# Side-chain replacements in a minibinder against an Actinomycetota cyclase

The target is a cyclase from Actinomycetota, or possibly one domain of it: MADQTESSIIIEATPAEVMAVVADLKNYPSWASAIKRVEIDESDKSGRPLRVTISIDAGAMRDTVSLAYDWSGSPDVVSWSLEDAKMLTAMDGAYEVREHPEGAEVSYRLTVDLSMPMLSMIKRKAEKDVVDSALKQLKKFVEEQ

The starting minibinder is: QFFFVYNLIKKAKKLLKKLGPKYYPEVRSLAFDALKDYFGNEDDPNYFYADEIDEIADELMEKVVKEIKNE

The predicted pose of the binder on its target:
């Protein structure tokens, strides 16, 4: 079974406000330190991104990835999967946003695989670091708007 | 850190092939020491505890042996 790394955070904003930021992929470079550039390659009729190309720079790991987005769980869930990359062989993830008394509970799930050998404990820590950093940066950005 | 691990697997594989399978404990010990030097600094956000490094070394050696068998 493929395992995913997951973390959650409480953001003091409505679920709709959080999802609007999550859906605005073009703006990710302004708040997500690991995201260098985003190109929207294809959008649905409502303007939501379906296929995107993202330049990632997380220190020693740099890649340009093509992702396919799935909005079938909207407005609660958005997920994506990898279509193309230089080093990555899988990049499956999802944001889930739920109402919470203090605002919104936001979960981020991520699985990443590389074309080179990886050790499972190191892989899980790298995934957790990406997930935790993204959630903290999202919280900061949303709450400071 | 991914490149460090990738290179360590390659080095351990090369060494174990040269020395032979009876030297597995010595190669594992060298790999463990390298992992501990790299990941054992508590001031580094990528650090691991000693028991975790032991598990990483076990998995590293398992991949080394598997790669040798597949050649």
């Amino acid at each position: 079974m493929a395992d995913q790394t997951e973390s959650s955070i409480i953001i003091e904003a409505t679920p709709a406000e959080v999802m609007a930021v999550v859906a605005d992929l073009k703006n990710y470079p302004s708040w997500a330190s690991a995201i260098k550039r985003v190109e929207i390659d294809e959008s649905d009729k409502s303007g939501r991104p379906l296929r995107v190309t993202i330049s990632i720079d997380a220190g020693a790991m740099r890649d340009t990835v093509s992702l396919a987005y799935d909005w079938s769980g909207s407005p609660d869930v958005v997920s994506w999967s990898l279509e193309d990359a230089k080093m990555l062989t899988a990049m499956d993830g999802a944001y889930e946003v739920r109402e919470h008394p203090e605002g919104a509970e936001v979960s981020y799930r991520l699985t990443v695989d590389l074309s080179m050998p990886m050790l499972s404990m190191i892989k899980r820590k790298a995934e957790k670091d990406v997930v935790d950093s993204a959630l903290k940066q999202l919280k900061k950005f949303v709450e400071e708007q | 850190q991914f490149f460090f691990v990738y290179n360590l697997i390659k080095k351990a594989k090369k060494l174990l092939k040269k020395l032979g399978p009876k030297y597995y404990p010595e190669v594992r010990s060298l790999a463990f020491d390298a992992l501990k030097d790299y990941f054992g600094n508590e001031d580094d956000p990528n650090y691991f505890y000693a028991d975790e490094i032991d598990e990483i070394a076990d998995e590293l050696m398992e991949k080394v042996v598997k790669e040798i068998k597949n050649e």

Every structure and every effect on binding described here is a computed prediction, not a measurement.

## L60W

The first variant replaces Leu60, in the binder's third helix, with the bulkier tryptophan. The starting design cannot be placed reliably on the target, so Leu60 has no assignable contacts. The variant is a poorer predicted binder. Its placement is also uncertain, leaving no structural explanation, and the starting design remains the incumbent.

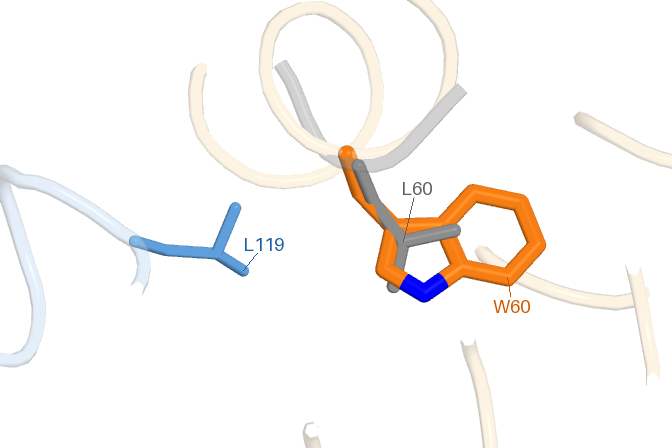
L60W is shown with the old side chain in gray, the new one in orange and the target's Leu119 in blue. Only one of the repeated predictions is pictured each time, with dashes for its possible hydrogen bonds; the text follows the consensus of the predictions, so the two can differ.

## F48M and L60Y

Binder loop residue Phe48 becomes methionine, and Leu60 becomes tyrosine; neither has known partners on the target. Predicted binding is weaker. Again no dependable binding mode emerges to explain why, and both replacements are dropped.

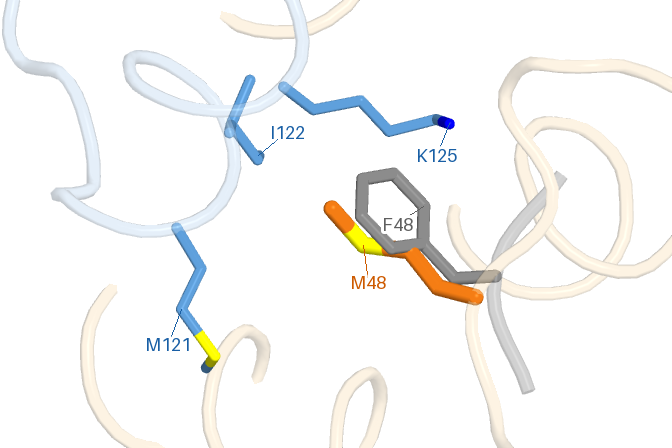
F48M is shown with target residues Met121, Ile122 and Lys125.

## Q1M and F3K

Methionine replaces Gln1 at the binder's N-terminus, and lysine replaces Phe3 in its first helix. Neither original residue has defined contacts. This variant is expected to be a much stronger binder, and it becomes the incumbent.

The complex now has a well-defined arrangement. Met1 rests against the target's Ala60, Ile122, Lys125 and Ala126, while Lys3 makes no lasting contact. Flexible, nonpolar methionine plausibly suits this largely hydrophobic patch, and removing Phe3 might discourage competing orientations, but the two contributions cannot be separated.

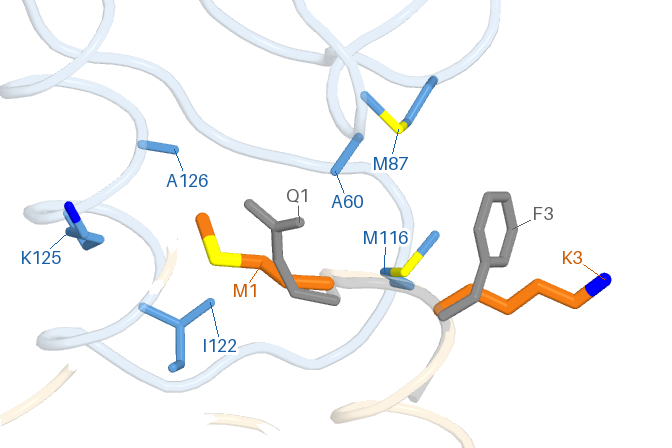
Q1M and F3K are shown with target residues including Ala60, Ile122, Lys125 and Ala126.

## I56M

Ile56, in the binder's third helix, touches Met121 and Ile122 on a target helix. Replacing it with methionine is predicted to improve binding, and the change is carried forward.

Met56 keeps both partners and adds the target's Leu119, probably because its unbranched chain reaches farther. Elsewhere, binder Phe2 gains target Ala60, and binder Ile9 shifts from target Leu119 to Pro117.

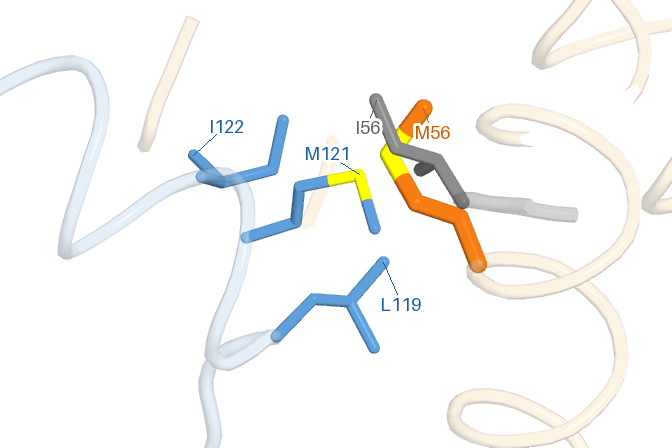
I56M is shown with target residues Leu119, Met121 and Ile122.

## M1D and K22N

Aspartate replaces binder Met1, which lies against the target's Ala60, Ile122, Lys125 and Ala126. Asparagine replaces Lys22, a binder loop residue with no persistent target contact. The pair is predicted to impair binding, so the incumbent stays.

Neither new residue engages the target. The lost methionine packing is the likelier cause, although this variant alone cannot exclude an effect of K22N.

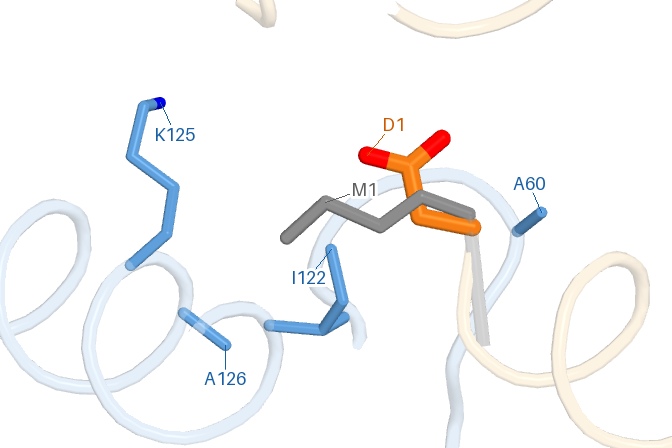
M1D is shown with target residues Ala60, Ile122, Lys125 and Ala126.

## N46D and E59L

Binder loop residue Asn46, which only grazes target Lys125 and Asp129, becomes aspartate. Glu59, in the binder's third helix, becomes leucine. That glutamate sits against target Leu119 and Ser120 and hydrogen-bonds to both the backbone and the side chain of the serine.

Predicted binding is much weaker, and the variant, which has no reliable placement, is discarded. Leucine's side chain cannot form those hydrogen bonds, and Asp46 could be repelled by target Asp129; either may contribute.

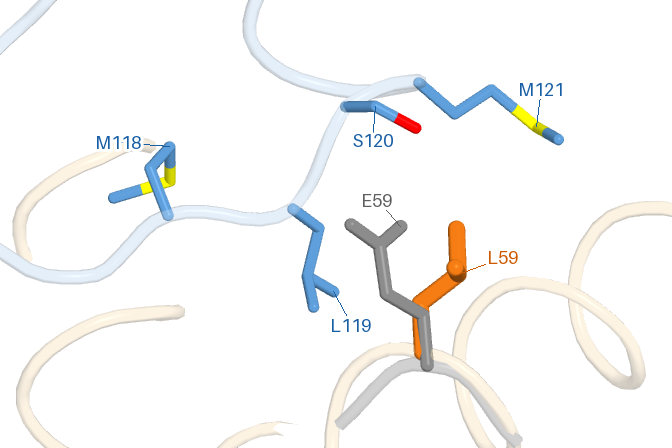
E59L is overlaid on the earlier design's pose, with target residues Met118, Leu119, Ser120 and Met121.

## M1D

Here aspartate replaces binder Met1, the partner of target Ala60, Ile122, Lys125 and Ala126, with no accompanying change. The result is a poorer predicted binder than the incumbent.

Asp1 holds none of those contacts, and the setback does not require K22N. Although target Lys125 offers an opposite charge, a short carboxylate appears to be a poor substitute for a nonpolar chain here.

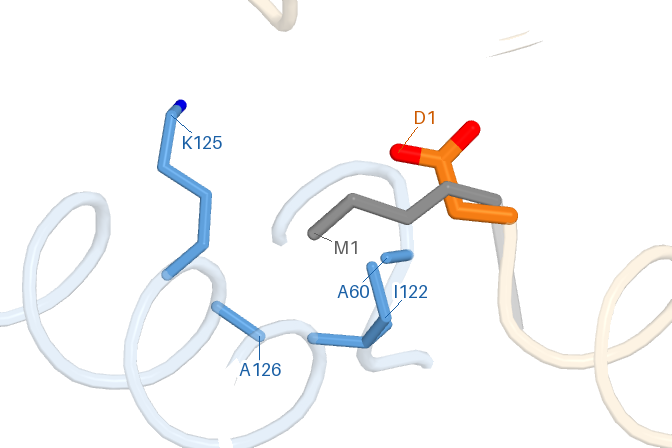
M1D is shown beside the target's Ala60, Ile122, Lys125 and Ala126.

## F2I and K10M

Both replacements fall in the binder's first helix. Phe2, which contacts target Ala60, Leu114, Met118, Ile122, Lys123 and Ala126, becomes isoleucine. Lys10, which has no steady partner, becomes methionine. The variant is a better predicted binder and takes over as the incumbent.

Ile2 touches target Met61 and Met118, while Met10 and binder Glu67 both reach target Pro117. Binder Met1 loses target Ala60, and binder Lys63 loses target Met118 and Leu119. Better coverage of the proline, an easier fit at position 2, or both may outweigh these losses.

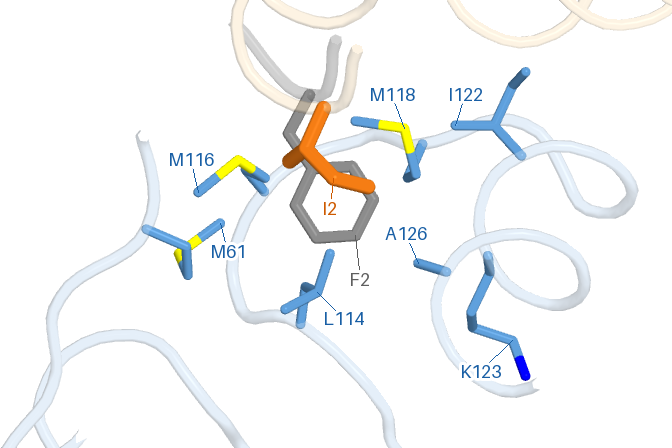
F2I is shown with target residues including Met61, Leu114, Met118 and Ile122.

## M1Q and A50D

Binder Met1, now resting on target Ile122, Lys125 and Ala126, reverts to glutamine. Ala50, in the binder's third helix and without a stable target contact, becomes aspartate. This variant is expected to be a weaker binder and is set aside.

Neither new side chain keeps hold of the target. Glutamine is close to methionine in size, which suggests that position 1 needs nonpolar character as well as length, though A50D may share responsibility.

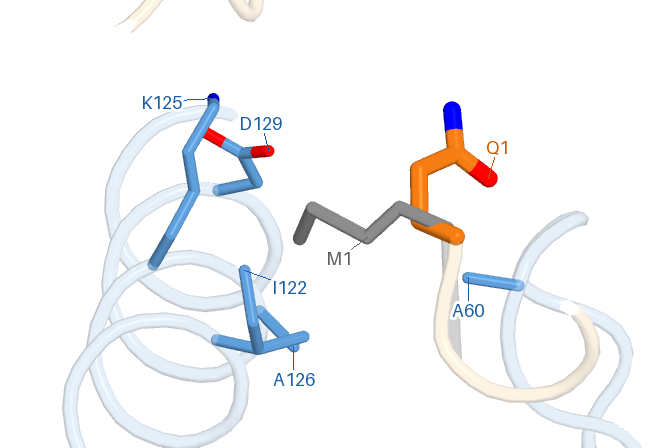
M1Q is shown with target residues including Ile122, Lys125 and Ala126.

## E59H

Histidine replaces binder Glu59, which contacts target Leu119 and hydrogen-bonds to Ser120. This single change is predicted to impair binding severely, and it is not kept.

The binder no longer settles into a trustworthy position. A carboxylate can accept hydrogen bonds from a backbone amide and a serine hydroxyl together, and histidine's ring probably cannot reproduce that geometry.

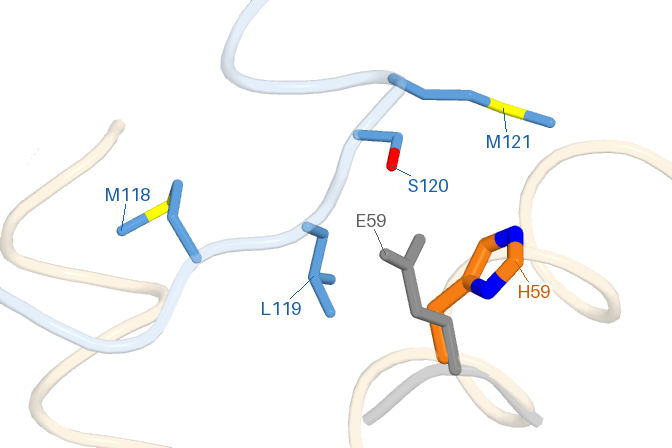
E59H is overlaid on the earlier design's pose, with target residues Met118, Leu119, Ser120 and Met121.

## E52A and E59R

Two glutamates in the binder's third helix change. Glu52, which leans on target Met121, becomes alanine, and Glu59, the partner of target Leu119 and Ser120, becomes arginine. The variant is a far poorer predicted binder, and the incumbent stands.

No clear binding mode survives. Arginine's side chain donates hydrogen bonds where glutamate accepts them, so a mismatch at Ser120 is plausible. The separate cost of shortening Glu52 is unknown.

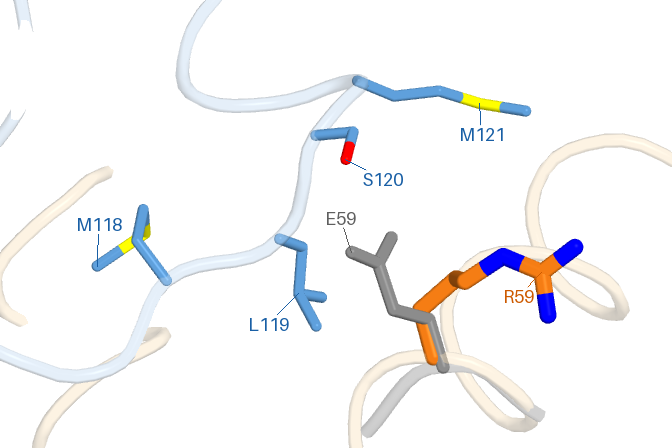
E59R is overlaid on the earlier design's pose, with target residues Met118, Leu119, Ser120 and Met121.

## I2L

Binder Ile2, in contact with target Met61 and Met118, becomes its isomer leucine. Predicted binding is essentially unchanged, so the incumbent keeps isoleucine.

Leu2 retains both methionines and also touches target Ala60. The site seems to accept either branching pattern, and an added contact does not necessarily bring a predicted gain.

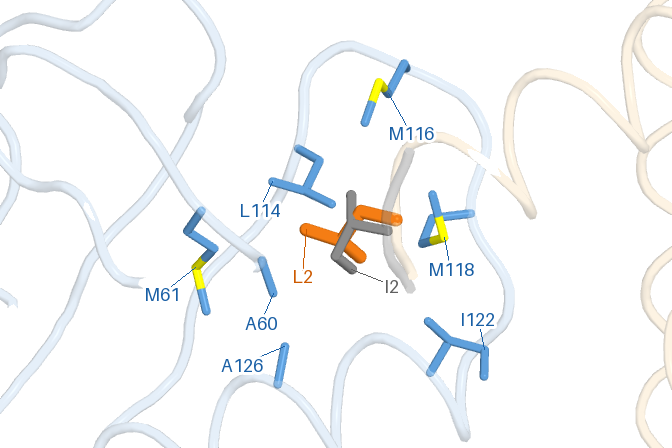
I2L is shown with target residues including Ala60, Met61 and Met118.

## F48L

From its binder loop, Phe48 lies across target Met121, Ile122 and Lys125. With leucine in its place, the design is expected to be a much weaker binder, and Phe48 stays.

Leu48 reaches only Met121. Binder Glu55 also loses target Met121, while binder Leu60 gains target Leu119. Hydrophobicity alone appears insufficient: the broad phenyl ring probably spans a stretch of helix that leucine cannot cover.

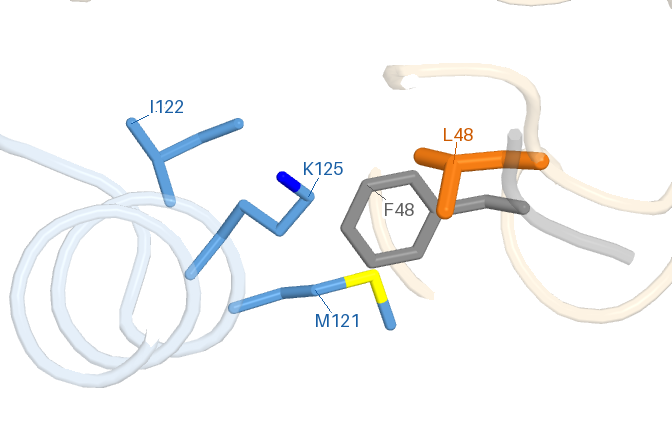
F48L is shown with target residues Met121, Ile122 and Lys125.

## P45K

Lysine replaces Pro45, a binder loop residue that just brushes target Lys125. The variant is a comparable predicted binder, and the incumbent is retained.

Lys45 makes the same marginal contact. This position is probably peripheral enough that neither the added charge nor the loss of proline's rigidity matters much.

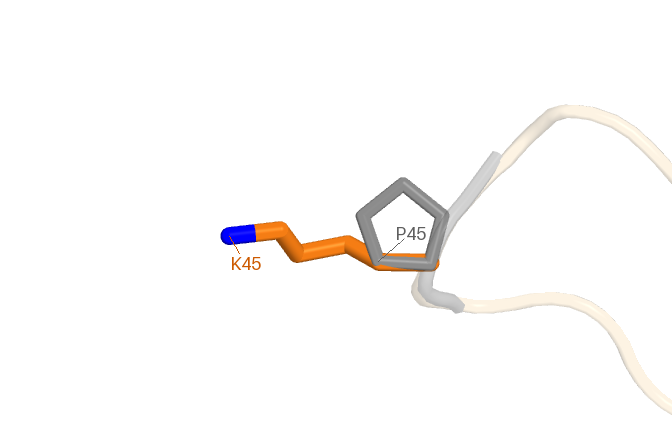
P45K is shown with no target residue near enough to be drawn.

## F39M and M56I

Phe39, in the binder's second helix, touches target Ile122 and becomes methionine. Binder Met56, which contacts target Leu119, Met121 and Ile122, returns to isoleucine. Together they are predicted to impair binding greatly, and neither is adopted.

The variant cannot be placed with confidence. Both replacements alter the packing around Ile122, which may be the cause. An earlier incumbent had a defined interface with Ile56, hinting that F39M or the combination matters, but that design also differs at positions 2 and 10.

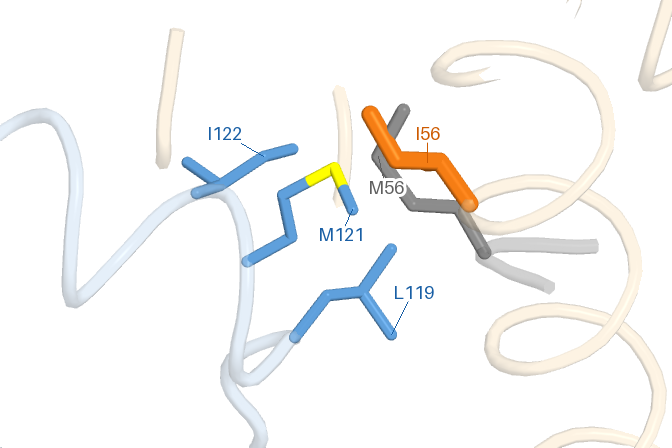
M56I is shown with target residues Leu119, Met121 and Ile122.

## F48Y

Tyrosine adds a hydroxyl to binder Phe48, the ring that covers target Met121, Ile122 and Lys125. Predicted binding is weaker, though the drop is smaller than with leucine, and the incumbent is unchanged.

Tyr48 keeps only Met121. The hydroxyl may be too bulky or too polar for the spot phenylalanine occupies, displacing the ring.

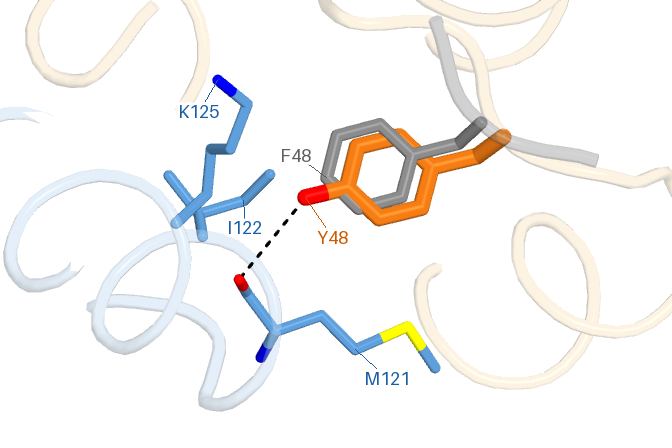
F48Y is shown with target residues Met121, Ile122 and Lys125.

## I2N and P45E

Asparagine replaces binder Ile2, the partner of target Met61 and Met118, and glutamate replaces binder Pro45, which skims target Lys125. The result is a much poorer predicted binder and is not carried forward.

Asn2 has only a glancing contact with Met118, while Glu45 forms a backbone hydrogen bond to Lys125. The binder's Met1, Val5 and Glu67 lose the target's Lys125, Ile122 and Pro117, respectively. A polar amide facing the two methionines may loosen the wider interface, although Glu45 could also contribute.

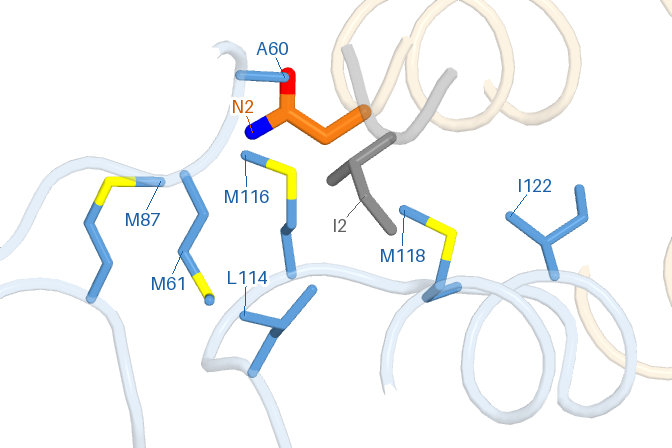
I2N is shown with target residues including Ala60, Met61, Met118 and Ile122.

## F39E

Binder Phe39, which rests on target Ile122, becomes glutamate. The variant is expected to be a far weaker binder, so phenylalanine remains.

Glu39 has no stable target contact. Binder Met1 loses target Lys125 and Ala126, and binder Glu55 loses target Met121, although binder Leu60 gains target Leu119. A charged group is ill suited to covering isoleucine, and these wider shifts suggest that the ring also supports the surrounding interface.

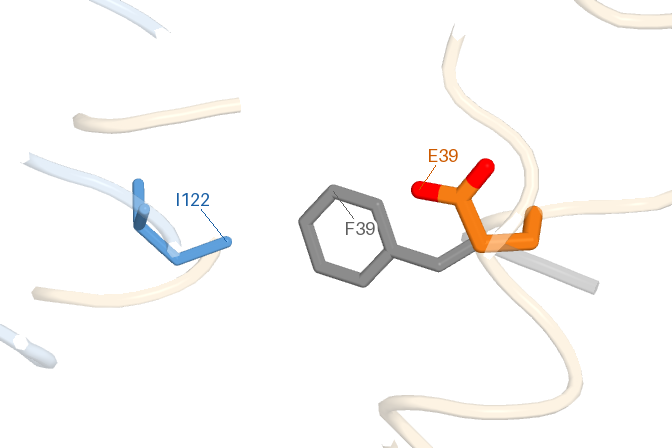
F39E is shown with target residue Ile122.

## M56S and E59K

Serine replaces binder Met56, which touches target Leu119, Met121 and Ile122. Lysine replaces binder Glu59, which contacts target Leu119 and hydrogen-bonds to Ser120. Predicted binding is far weaker, and the incumbent holds.

The variant has no dependable placement. Serine is probably too short and polar to fill methionine's space, and lysine's side chain cannot accept hydrogen bonds, but their shares in the loss are unresolved.

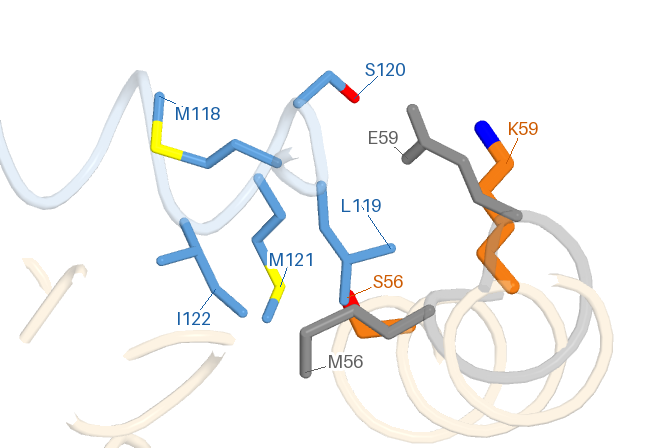
M56S and E59K are shown with target residues Met118, Leu119, Ser120, Met121 and Ile122.

## The resulting design and what the target favors

The best design carries Q1M, F2I, F3K, K10M and I56M. It has a confidently modelled interface and is a far better predicted binder than the starting design.

Its sequence is: MIKFVYNLIMKAKKLLKKLGPKYYPEVRSLAFDALKDYFGNEDDPNYFYADEIDEMADELMEKVVKEIKNE

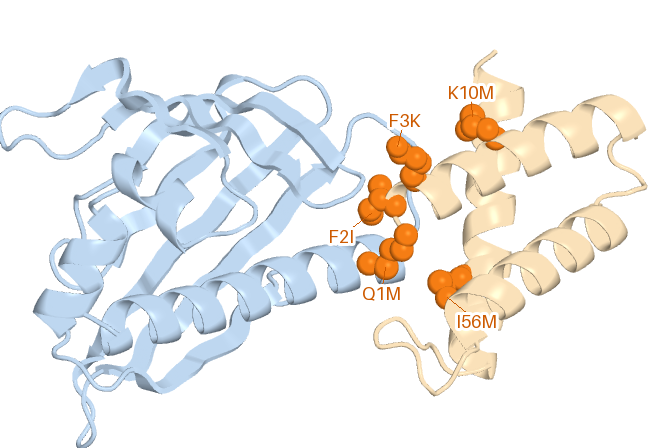
The whole complex is shown with the target in pale blue, the binder in pale orange and the side chains that differ from the start as orange spheres.

The predictions favor a mostly nonpolar surface fitted around the target loop from Met116 to Leu119 and the helix that follows. On the binder, Phe39, Phe48 and Met56 gather around target Ile122, with the latter two also covering Met121 alongside binder Glu52 and Glu55. Phenylalanine is preferred at positions 39 and 48, and methionine over isoleucine at 56.

At the binder's N-terminus, the favored residues are a long nonpolar one at position 1 and isoleucine or leucine at position 2, facing target Met61 and Met118. Binder Val5, Tyr6, Ile9, Met10 and Glu67 extend the coverage of the target loop, though their individual importance is untested. The key polar residue is binder Glu59, whose carboxylate hydrogen-bonds to target Ser120; every variant that replaces it loses its defined binding mode.

The predictions argue against giving up that glutamate, against shrinking Phe48 or adding a hydroxyl to it, and against acidic residues at binder positions 1 and 39. Polar residues at 2 and 56 also look unfavorable, though that evidence comes from paired replacements. Position 45, at the binder's edge of the interface, tolerates lysine, whereas the central positions favor a close match in both shape and chemistry.